# Designing a nanobody against a DUF4296 domain-containing protein

The target is a DUF4296 domain-containing protein from Flavobacteriaceae.

Target sequence: MDNKLKMKNILLLLTLSFFIGCKAQKQSTSNNYQEIKDFKKYVLFQCLYKGIPVKDSLLRAEGSAAMYVQKGSYDIEYYEKAVDFINDYLIRSEDKYNSKTGANLTMIKCIDLYESEELNEFIKSLEK

Starting nanobody, numbered sequentially along its chain: QVQLQESGGGLVQAGGSLRLSCAASGSTFGINSMGWYRQAPGKQRELVAVIAGSVTDYADSVKGRFTISRDNAKNTVYLQMDSLRPEDTAVYYCNALIVGDDIITYWGQGTQVTVSS

This is the structural model for those sequences.
């Protein structure tokens, strides 16, 4: 609509419409919610893949994480940053989910990440 | 390590049909998901359809008109495009993802679809 101008003018127009356009906010809010929901599903599936220590042929063929990358509207860089975030989480949480019986607790660990405020904060940091 | 080759694009009248093919070769064993994207001049690339295993999903603008399918034996993904409209005119790209420890993305070179009114 009103975005045919140079980069400087586009940025200025975006800030002005941010204060004025309630219609754009409705559409943007709906899209943002679905995008965040799908991104969290990607994080869950990627966490599950990375956290399981033995990658059998079924796990390597698992397509859920890839499908949610393709469905998402974030740039690929965001998903790559999520890989780093997930790696860091898995390392930081190792002691918390260490079972004395040797049970693998990857599903609980990754569900806790999926539901966490930490993930919400990470997503907010990407949108800056 | 994965090469994607699209084919089947061309010129077609509105209301017509085309079938795109995407043949994957090389180290295809690890591909987790494949999809079709399109990019019209001056617009951002957008998802058209995605397939992982037997599960499919579509952009709202093409639901009911386009069908994605896969021939597992040939490592080939198809996009059947029916009831074509001028606004479907774009370069169509095949895409494949490997999502293991990291994300690896492969793109084809694209095939032009032009829908005349």
């Amino acid at each position: 609509m009103d975005n045919k101008l140079k980069m400087k003018n586009i940025l200025l127009l975006l800030t002005l419409s941010f204060f004025i356009g309630c219609k754009a906010q409705k559409q943007s809010t709906s899209n943002n919610y679905q995008e965040i929901k799908d991104f969290k599903k990607y994080v869950l599936f990627q966490c599950l893949y990375k956290g399981i220590p033995v990658k059998d042929s079924l796990l390597r063929a698992e397509g859920s994480a890839a499908m949610y990358v393709q469905k998402g509207s974030y740039d690929i860089e965001y998903y790559e940053k999520a890989v780093d975030f997930i790696n860091d989480y898995l390392i930081r949480s190792e002691d918390k989910y260490n079972s004395k019986t040797g049970a693998n607790l990857t599903m609980i660990k990754c569900i806790d990440l999926y539901e966490s405020e930490e993930l919400n904060e990470f997503i907010k940091s990407l949108e800056k | 390590q994965v090469q994607l080759q699209e084919s089947g694009g061309g010129l077609v009248q509105a209301g017509g049909s085309l079938r795109l093919s995407c043949a994957a070769s090389g180290s295809t064993f690890g591909i987790n998901s494949m999809g079709w994207y399109r990019q019209a001049p001056g617009k951002q690339r957008e998802l058209v359809a995605v397939i992982a295993g037997s599960v499919t999903d579509y952009a709202d603008s093409v639901k009911g008109r386009f069908t994605i399918s896969r021939d597992n034996a040939k490592n080939t993904v198809y996009l059947q495009m029916d009831s074509l409209r001028p606004e479907d005119t774009a370069v169509y790209y095949c895409n494949a993802l490997i999502v293991g420890d990291d994300i690896i993305t492969y793109w084809g070179q694209g095939t032009q679809v032009t829908v005349s009114s």

Nothing here was measured in a laboratory; all structures and changes in binding are computed predictions.

## Mutant 1

Problem: Does p.Val99Phe + p.Asp101Gln leave the nanobody's predicted binding unchanged?

Solution: No, it goes down, so the starting design remains the current lead, our reference for each comparison. In the binder's CDR3, Val99 rests against target Ala65 and Ala66, and the backbone of Asp101 hydrogen-bonds to target Lys50. The mutant cannot be placed reliably. Phenylalanine may be too bulky beside those alanines, but either replacement could be responsible.

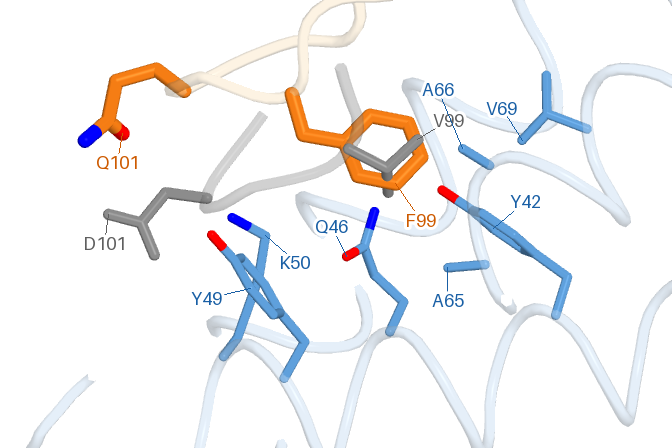
p.Val99Phe + p.Asp101Gln near target Lys50, Ala65 and Ala66, with old side chains gray, new ones orange and target residues blue. Here and below, any dashes link polar atoms that lie close in one sampled model; the text follows the consensus of the predictions, so the two can differ.

## Mutant 2

Problem: What does p.Val55Ile do to binding?

Solution: Predicted binding is essentially unchanged, and the current lead stays. Valine and isoleucine at this CDR2 position both lie against target Met67, so the extra carbon apparently adds little to an existing hydrophobic contact.

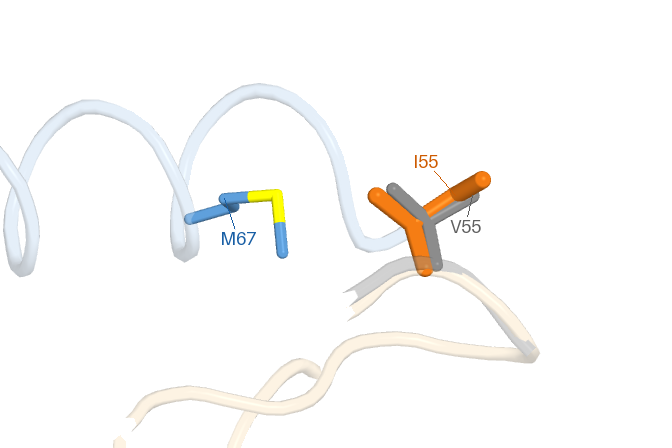
p.Val55Ile beside target Met67.

## Mutant 3

Problem: Say we engineer p.Thr56Ser into the binder. Gain, loss, or no real change?

Solution: No real change is predicted, and the replacement is not kept. Thr56 in CDR2 only grazes target Met67, and serine makes no lasting contact. The lost methyl group probably contributes little.

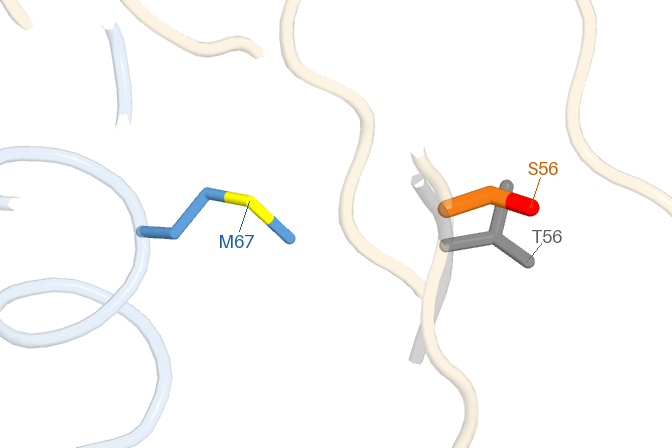
p.Thr56Ser near target Met67.

## Mutant 4

Problem: Does p.Val99Leu + p.Ile103Phe make the binder less effective?

Solution: Yes, far less effective in the prediction, and both are discarded. In the current lead, Val99 meets target Ala65 and Ala66, while Ile103, also in CDR3, nestles among target Tyr42, Ile76, Tyr79 and Val83. No dependable arrangement emerges for the mutant. Both replacements are hydrophobic but larger, suggesting that shape matters at one or both sites.

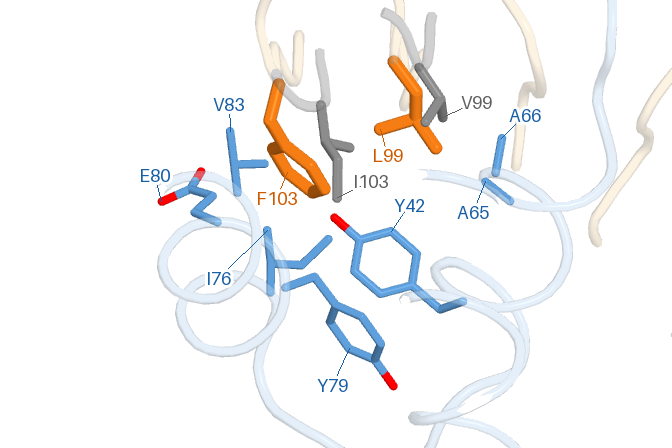
p.Val99Leu + p.Ile103Phe with target Tyr42, Ala65, Ala66, Ile76, Tyr79 and Val83.

## Mutant 5

Problem: Does p.Asp57Ser + p.Thr105Asp improve or worsen binding?

Solution: It worsens predicted binding, so neither is retained. Asp57 in CDR2 forms a salt bridge with target Lys71, which uncharged serine merely touches. In CDR3, Asp105 sits closer against target Ile76 than threonine does, and binder Ile103 reaches target Glu80. The lost charge pair may be the cost, though an acid against hydrophobic Ile76 could also contribute.

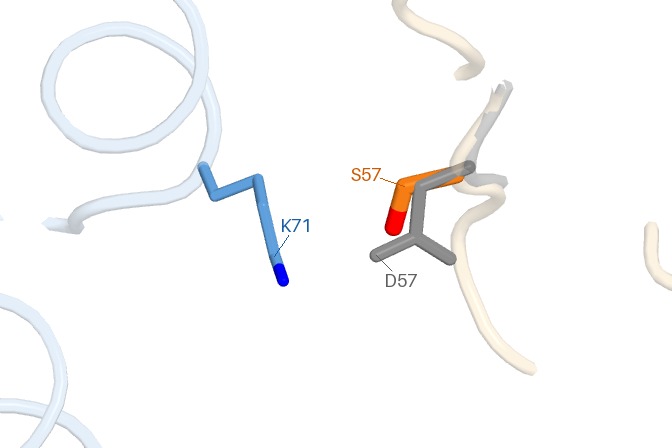
p.Asp57Ser beside target Lys71.

## Mutant 6

Problem: Does p.Asp101Phe leave binding unchanged?

Solution: No, predicted binding drops, and the current lead stands. Asp101 bonds to target Lys50 through its backbone, which phenylalanine could in principle also do, yet the mutant's position is uncertain. Glutamine here was also part of a weaker mutant, so the short, acidic side chain may suit the nearby lysine.

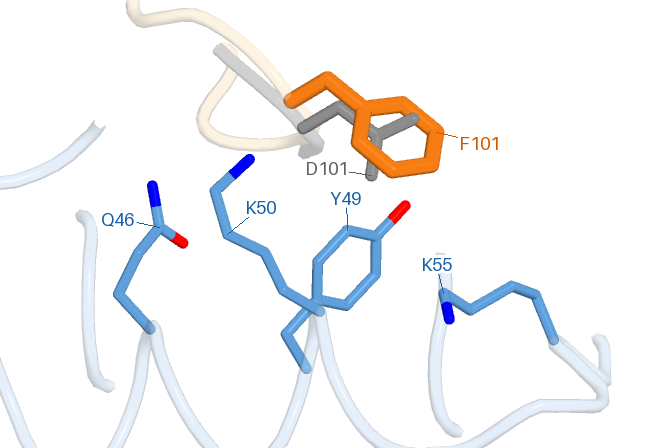
p.Asp101Phe near target Gln46, Tyr49, Lys50 and Lys55.

## Mutant 7

Problem: Explain what p.Ser33Thr + p.Gly100Thr does to binding.

Solution: It impairs predicted binding and is set aside. In CDR1, Thr33 preserves serine's contact with target Ala66 and hydrogen bond to Gln70, and adds Met67. In CDR3, Thr100 keeps glycine's backbone bond to target Gln46 and adds Tyr49. However, binder Ala52 leaves target Gly63. The added bulk may shift the fit, but the contacts do not clearly explain the decline.

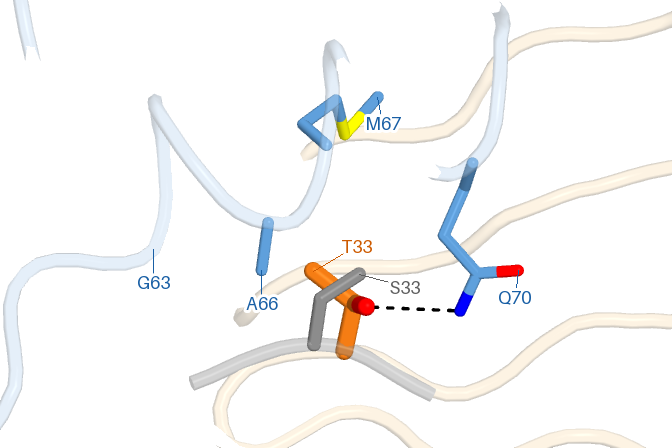
p.Ser33Thr with target Gly63, Ala66, Met67 and Gln70.

## Mutant 8

Problem: Suppose we introduce p.Ser33Asp + p.Val50Pro. Gain, loss, or no real change?

Solution: A predicted loss, so the current lead is unchanged. Ser33 hydrogen-bonds to target Gln70, and Val50 in CDR2 covers target Met67 and Gln70. How the mutant docks is unresolved. Aspartate could bury a charge, and proline could distort the binder's strand; their effects cannot be separated.

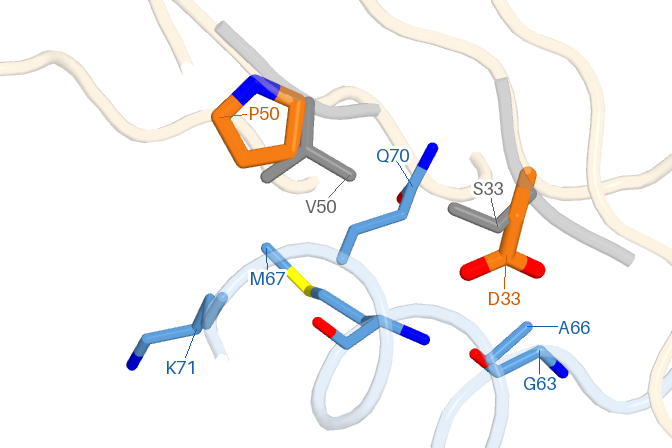
p.Ser33Asp + p.Val50Pro near target Ala66, Met67 and Gln70.

## Mutant 9

Problem: Does p.Gly35Glu + p.Ile103Leu make the binder less effective?

Solution: Yes, much less effective by prediction, and both are dropped. Gly35 in CDR1 just brushes target Gln70, and Ile103 occupies the target's hydrophobic patch around Tyr79. The model finds no trustworthy placement for the mutant. Glutamate may lack room, or leucine's different branching may fit the patch poorly.

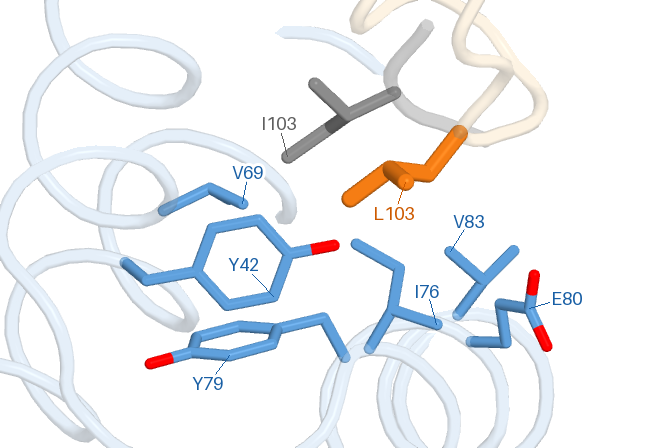
p.Ile103Leu among target Tyr42, Ile76, Tyr79 and Val83.

## Mutant 10

Problem: Can you tell whether p.Thr105Glu improves or worsens binding?

Solution: Neither; the prediction looks neutral, and threonine stays. Both side chains only skim target Ile76, although binder Ile103 gains contact with target Glu80. An acid is thus tolerated here, hinting that Ser57 was the costlier part of mutant 5.

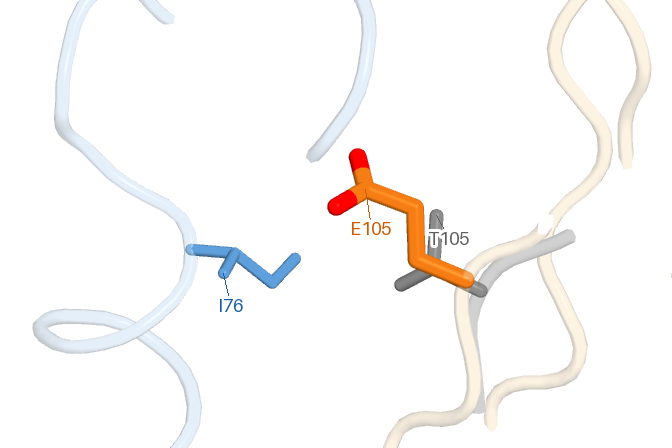
p.Thr105Glu near target Ile76.

## Mutant 11

Problem: Does p.Asp102Gly leave binding unchanged?

Solution: Yes, predicted binding is about the same, and the current lead holds. With or without a side chain, this CDR3 position makes only glancing contact with target Val83, so it is probably peripheral.

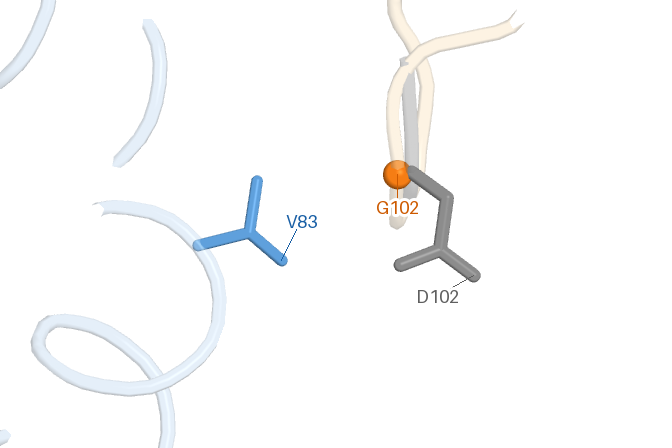
p.Asp102Gly near target Val83.

## Mutant 12

Problem: What does p.Thr105Ile do to binding?

Solution: It enhances predicted binding, and this mutant becomes the current lead. Threonine hardly reaches target Ile76, whereas isoleucine settles against it. Exchanging a hydroxyl for an ethyl group likely provides a hydrophobic match that neither acid could offer.

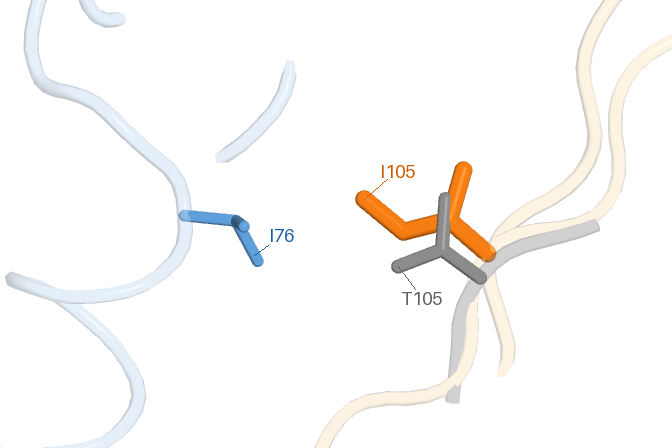
p.Thr105Ile beside target Ile76.

## Mutant 13

Problem: Say we add p.Val50Ala + p.Gly100Phe. Gain, loss, or no real change?

Solution: A predicted gain, and both enter the current lead. Ala50 retains valine's contacts with target Met67 and Gln70. Where Gly100 offered a backbone bond to target Gln46, Phe100 bonds to Lys50 and spreads against Tyr49, Lys55, Leu59 and Arg60.

Binder Val99 takes over the bond to target Gln46, and framework Tyr37 gains one to target Gln70. Meanwhile, binder Val55 loses its packing, Asp101 its backbone bond, and Asp57 its salt bridge, though it still touches target Lys71. The ring's broad contact plausibly outweighs these losses, but neither replacement is tested alone.

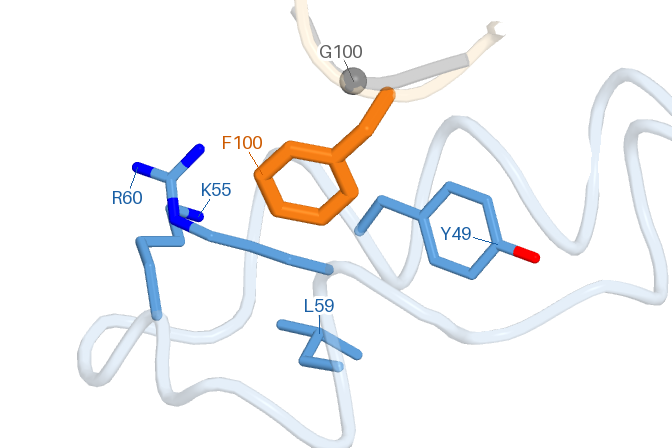
p.Gly100Phe with target Tyr49, Lys55, Leu59 and Arg60.

## Mutant 14

Problem: Does p.Val55Ile + p.Asp102Lys make the binder less effective?

Solution: No, it is predicted to be about equally effective, and neither is adopted. Binder position 55 now only brushes target Met67 with either residue. Position 102 has no persistent target contact, which may explain why reversing its charge matters so little.

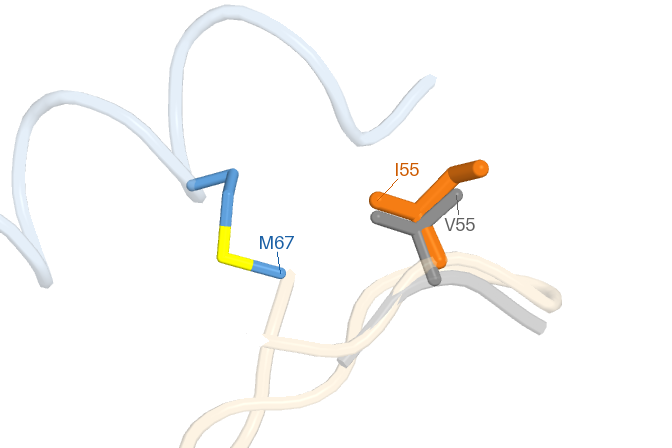
p.Val55Ile near target Met67.

## Mutant 15

Problem: Does p.Asn95His improve or worsen binding?

Solution: It sharply worsens predicted binding, so asparagine stays. Both residues hydrogen-bond from CDR3 to target Gln70. With histidine, however, binder Tyr37 loses both its bonds to Gln70, and binder Ala50 loses contact with it too. The larger ring seems to disrupt this network, and new Phe100 contacts with target Gln46, Glu62 and Ala65 do not compensate.

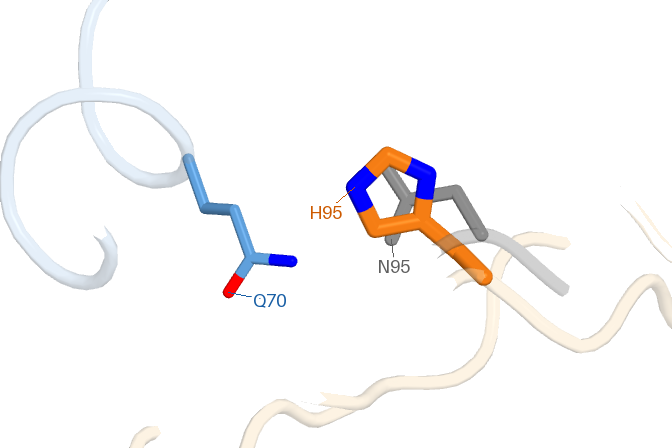
p.Asn95His beside target Gln70.

## Mutant 16

Problem: Does p.Ala50Val + p.Ile98Lys leave binding unchanged?

Solution: No, predicted binding rises, and this becomes the current lead. Val50, like alanine, contacts target Met67 and Gln70. Binder Val55 again meets target Met67, and Asp57 recovers its salt bridge to target Lys71. Phe100 trades target Lys55 and Leu59 for Gln46.

Restored valine may seat CDR2 better. Neither residue at CDR3 position 98 steadily touches the target, but an indirect benefit from lysine remains possible.

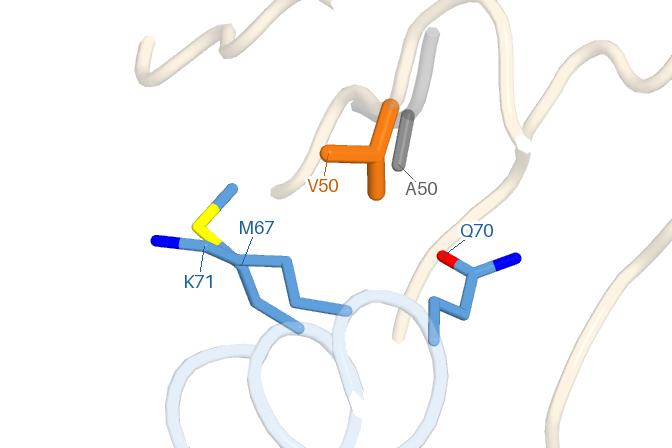
p.Ala50Val with target Met67, Gln70 and Lys71.

## Mutant 17

Problem: Explain what p.Ser54Gly + p.Lys98Pro does to binding.

Solution: It severely impairs predicted binding, and neither is kept. Positions 54, in CDR2, and 98 lack stable target contacts before and after. Yet binder Leu47 leaves target Lys71, and Phe100 and Asp101 lose their hydrogen bonds to target Lys50 and Tyr49, respectively. Proline may reshape CDR3, or glycine may loosen CDR2.

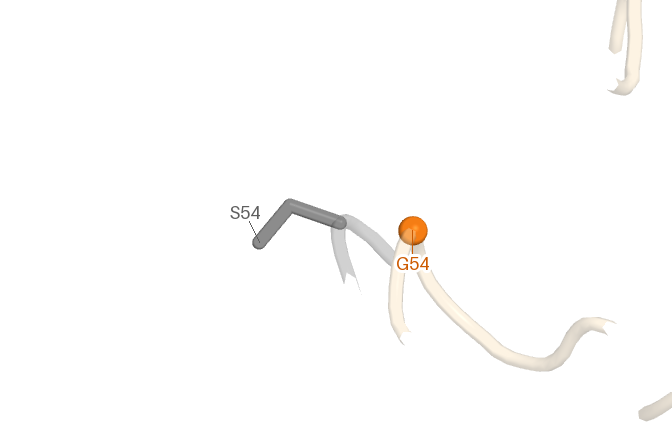
p.Ser54Gly, with no target residue close enough to be drawn.

## Mutant 18

Problem: Suppose we make p.Gly35Gln + p.Ile105Met. Gain, loss, or no real change?

Solution: A large predicted loss, leaving the current lead in place. Gln35 presses against target Gln70, which glycine only brushes, while Met105 gives up target Ile76 and merely grazes Gln70. Binder Ser33 loses target Ala66 and its bond to Gln70, and Leu47 loses target Lys71. Crowding around Gln70 and lost hydrophobic packing are both plausible causes.

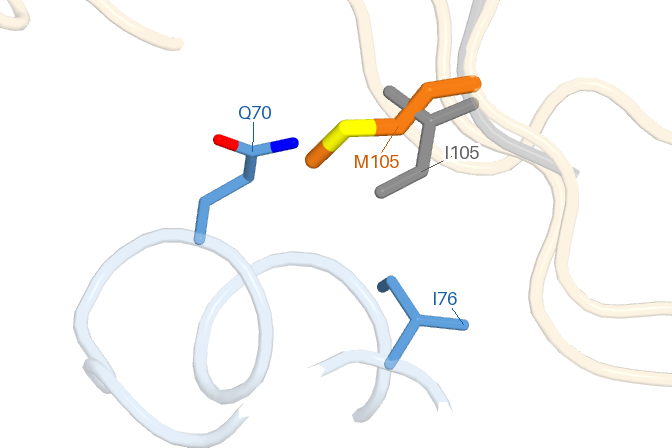
p.Gly35Gln + p.Ile105Met's position 105 replacement, p.Ile105Met, near target Gln70 and Ile76.

## What the target wants

The best design is mutant 16, carrying p.Ile98Lys + p.Gly100Phe + p.Thr105Ile relative to the start. Its predicted binding is far better, and its interface is confidently modelled.

Final sequence: QVQLQESGGGLVQAGGSLRLSCAASGSTFGINSMGWYRQAPGKQRELVAVIAGSVTDYADSVKGRFTISRDNAKNTVYLQMDSLRPEDTAVYYCNALKVFDDIIIYWGQGTQVTVSS

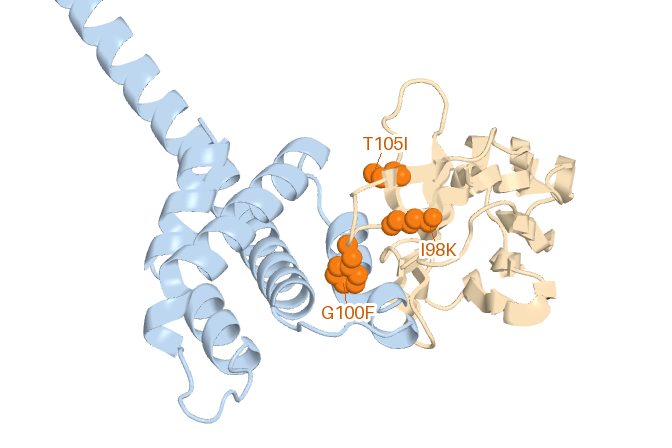
The whole final complex, with the target pale blue, the binder pale orange and side chains that differ from the start as orange spheres.

The predictions favor a close fit around the target's helical Gln70, with hydrogen bonds from binder Ser33, Tyr37 and Asn95, and packing from Val50 and Leu97. Nearby, binder Asn32 bonds to the backbone of target Arg60 and Glu62, small hydrophobic residues at binder positions 52 and 55 cover target Met67, and acidic Asp57 pairs with target Lys71.

In CDR3, they favor compact Val99 against target Ala65 and Ala66, an aromatic ring at 100 against target Tyr49, aspartate at 101, and isoleucines at 103 and 105 against the target's Ile76 patch. Binder positions 56 and 102 appear more forgiving.

Avoid histidine at 95 and phenylalanine at 101. Larger residues at 33, 35 or 99, proline at 50 or 98, and replacements for Ile103 are also suspect, although these appear only in paired changes.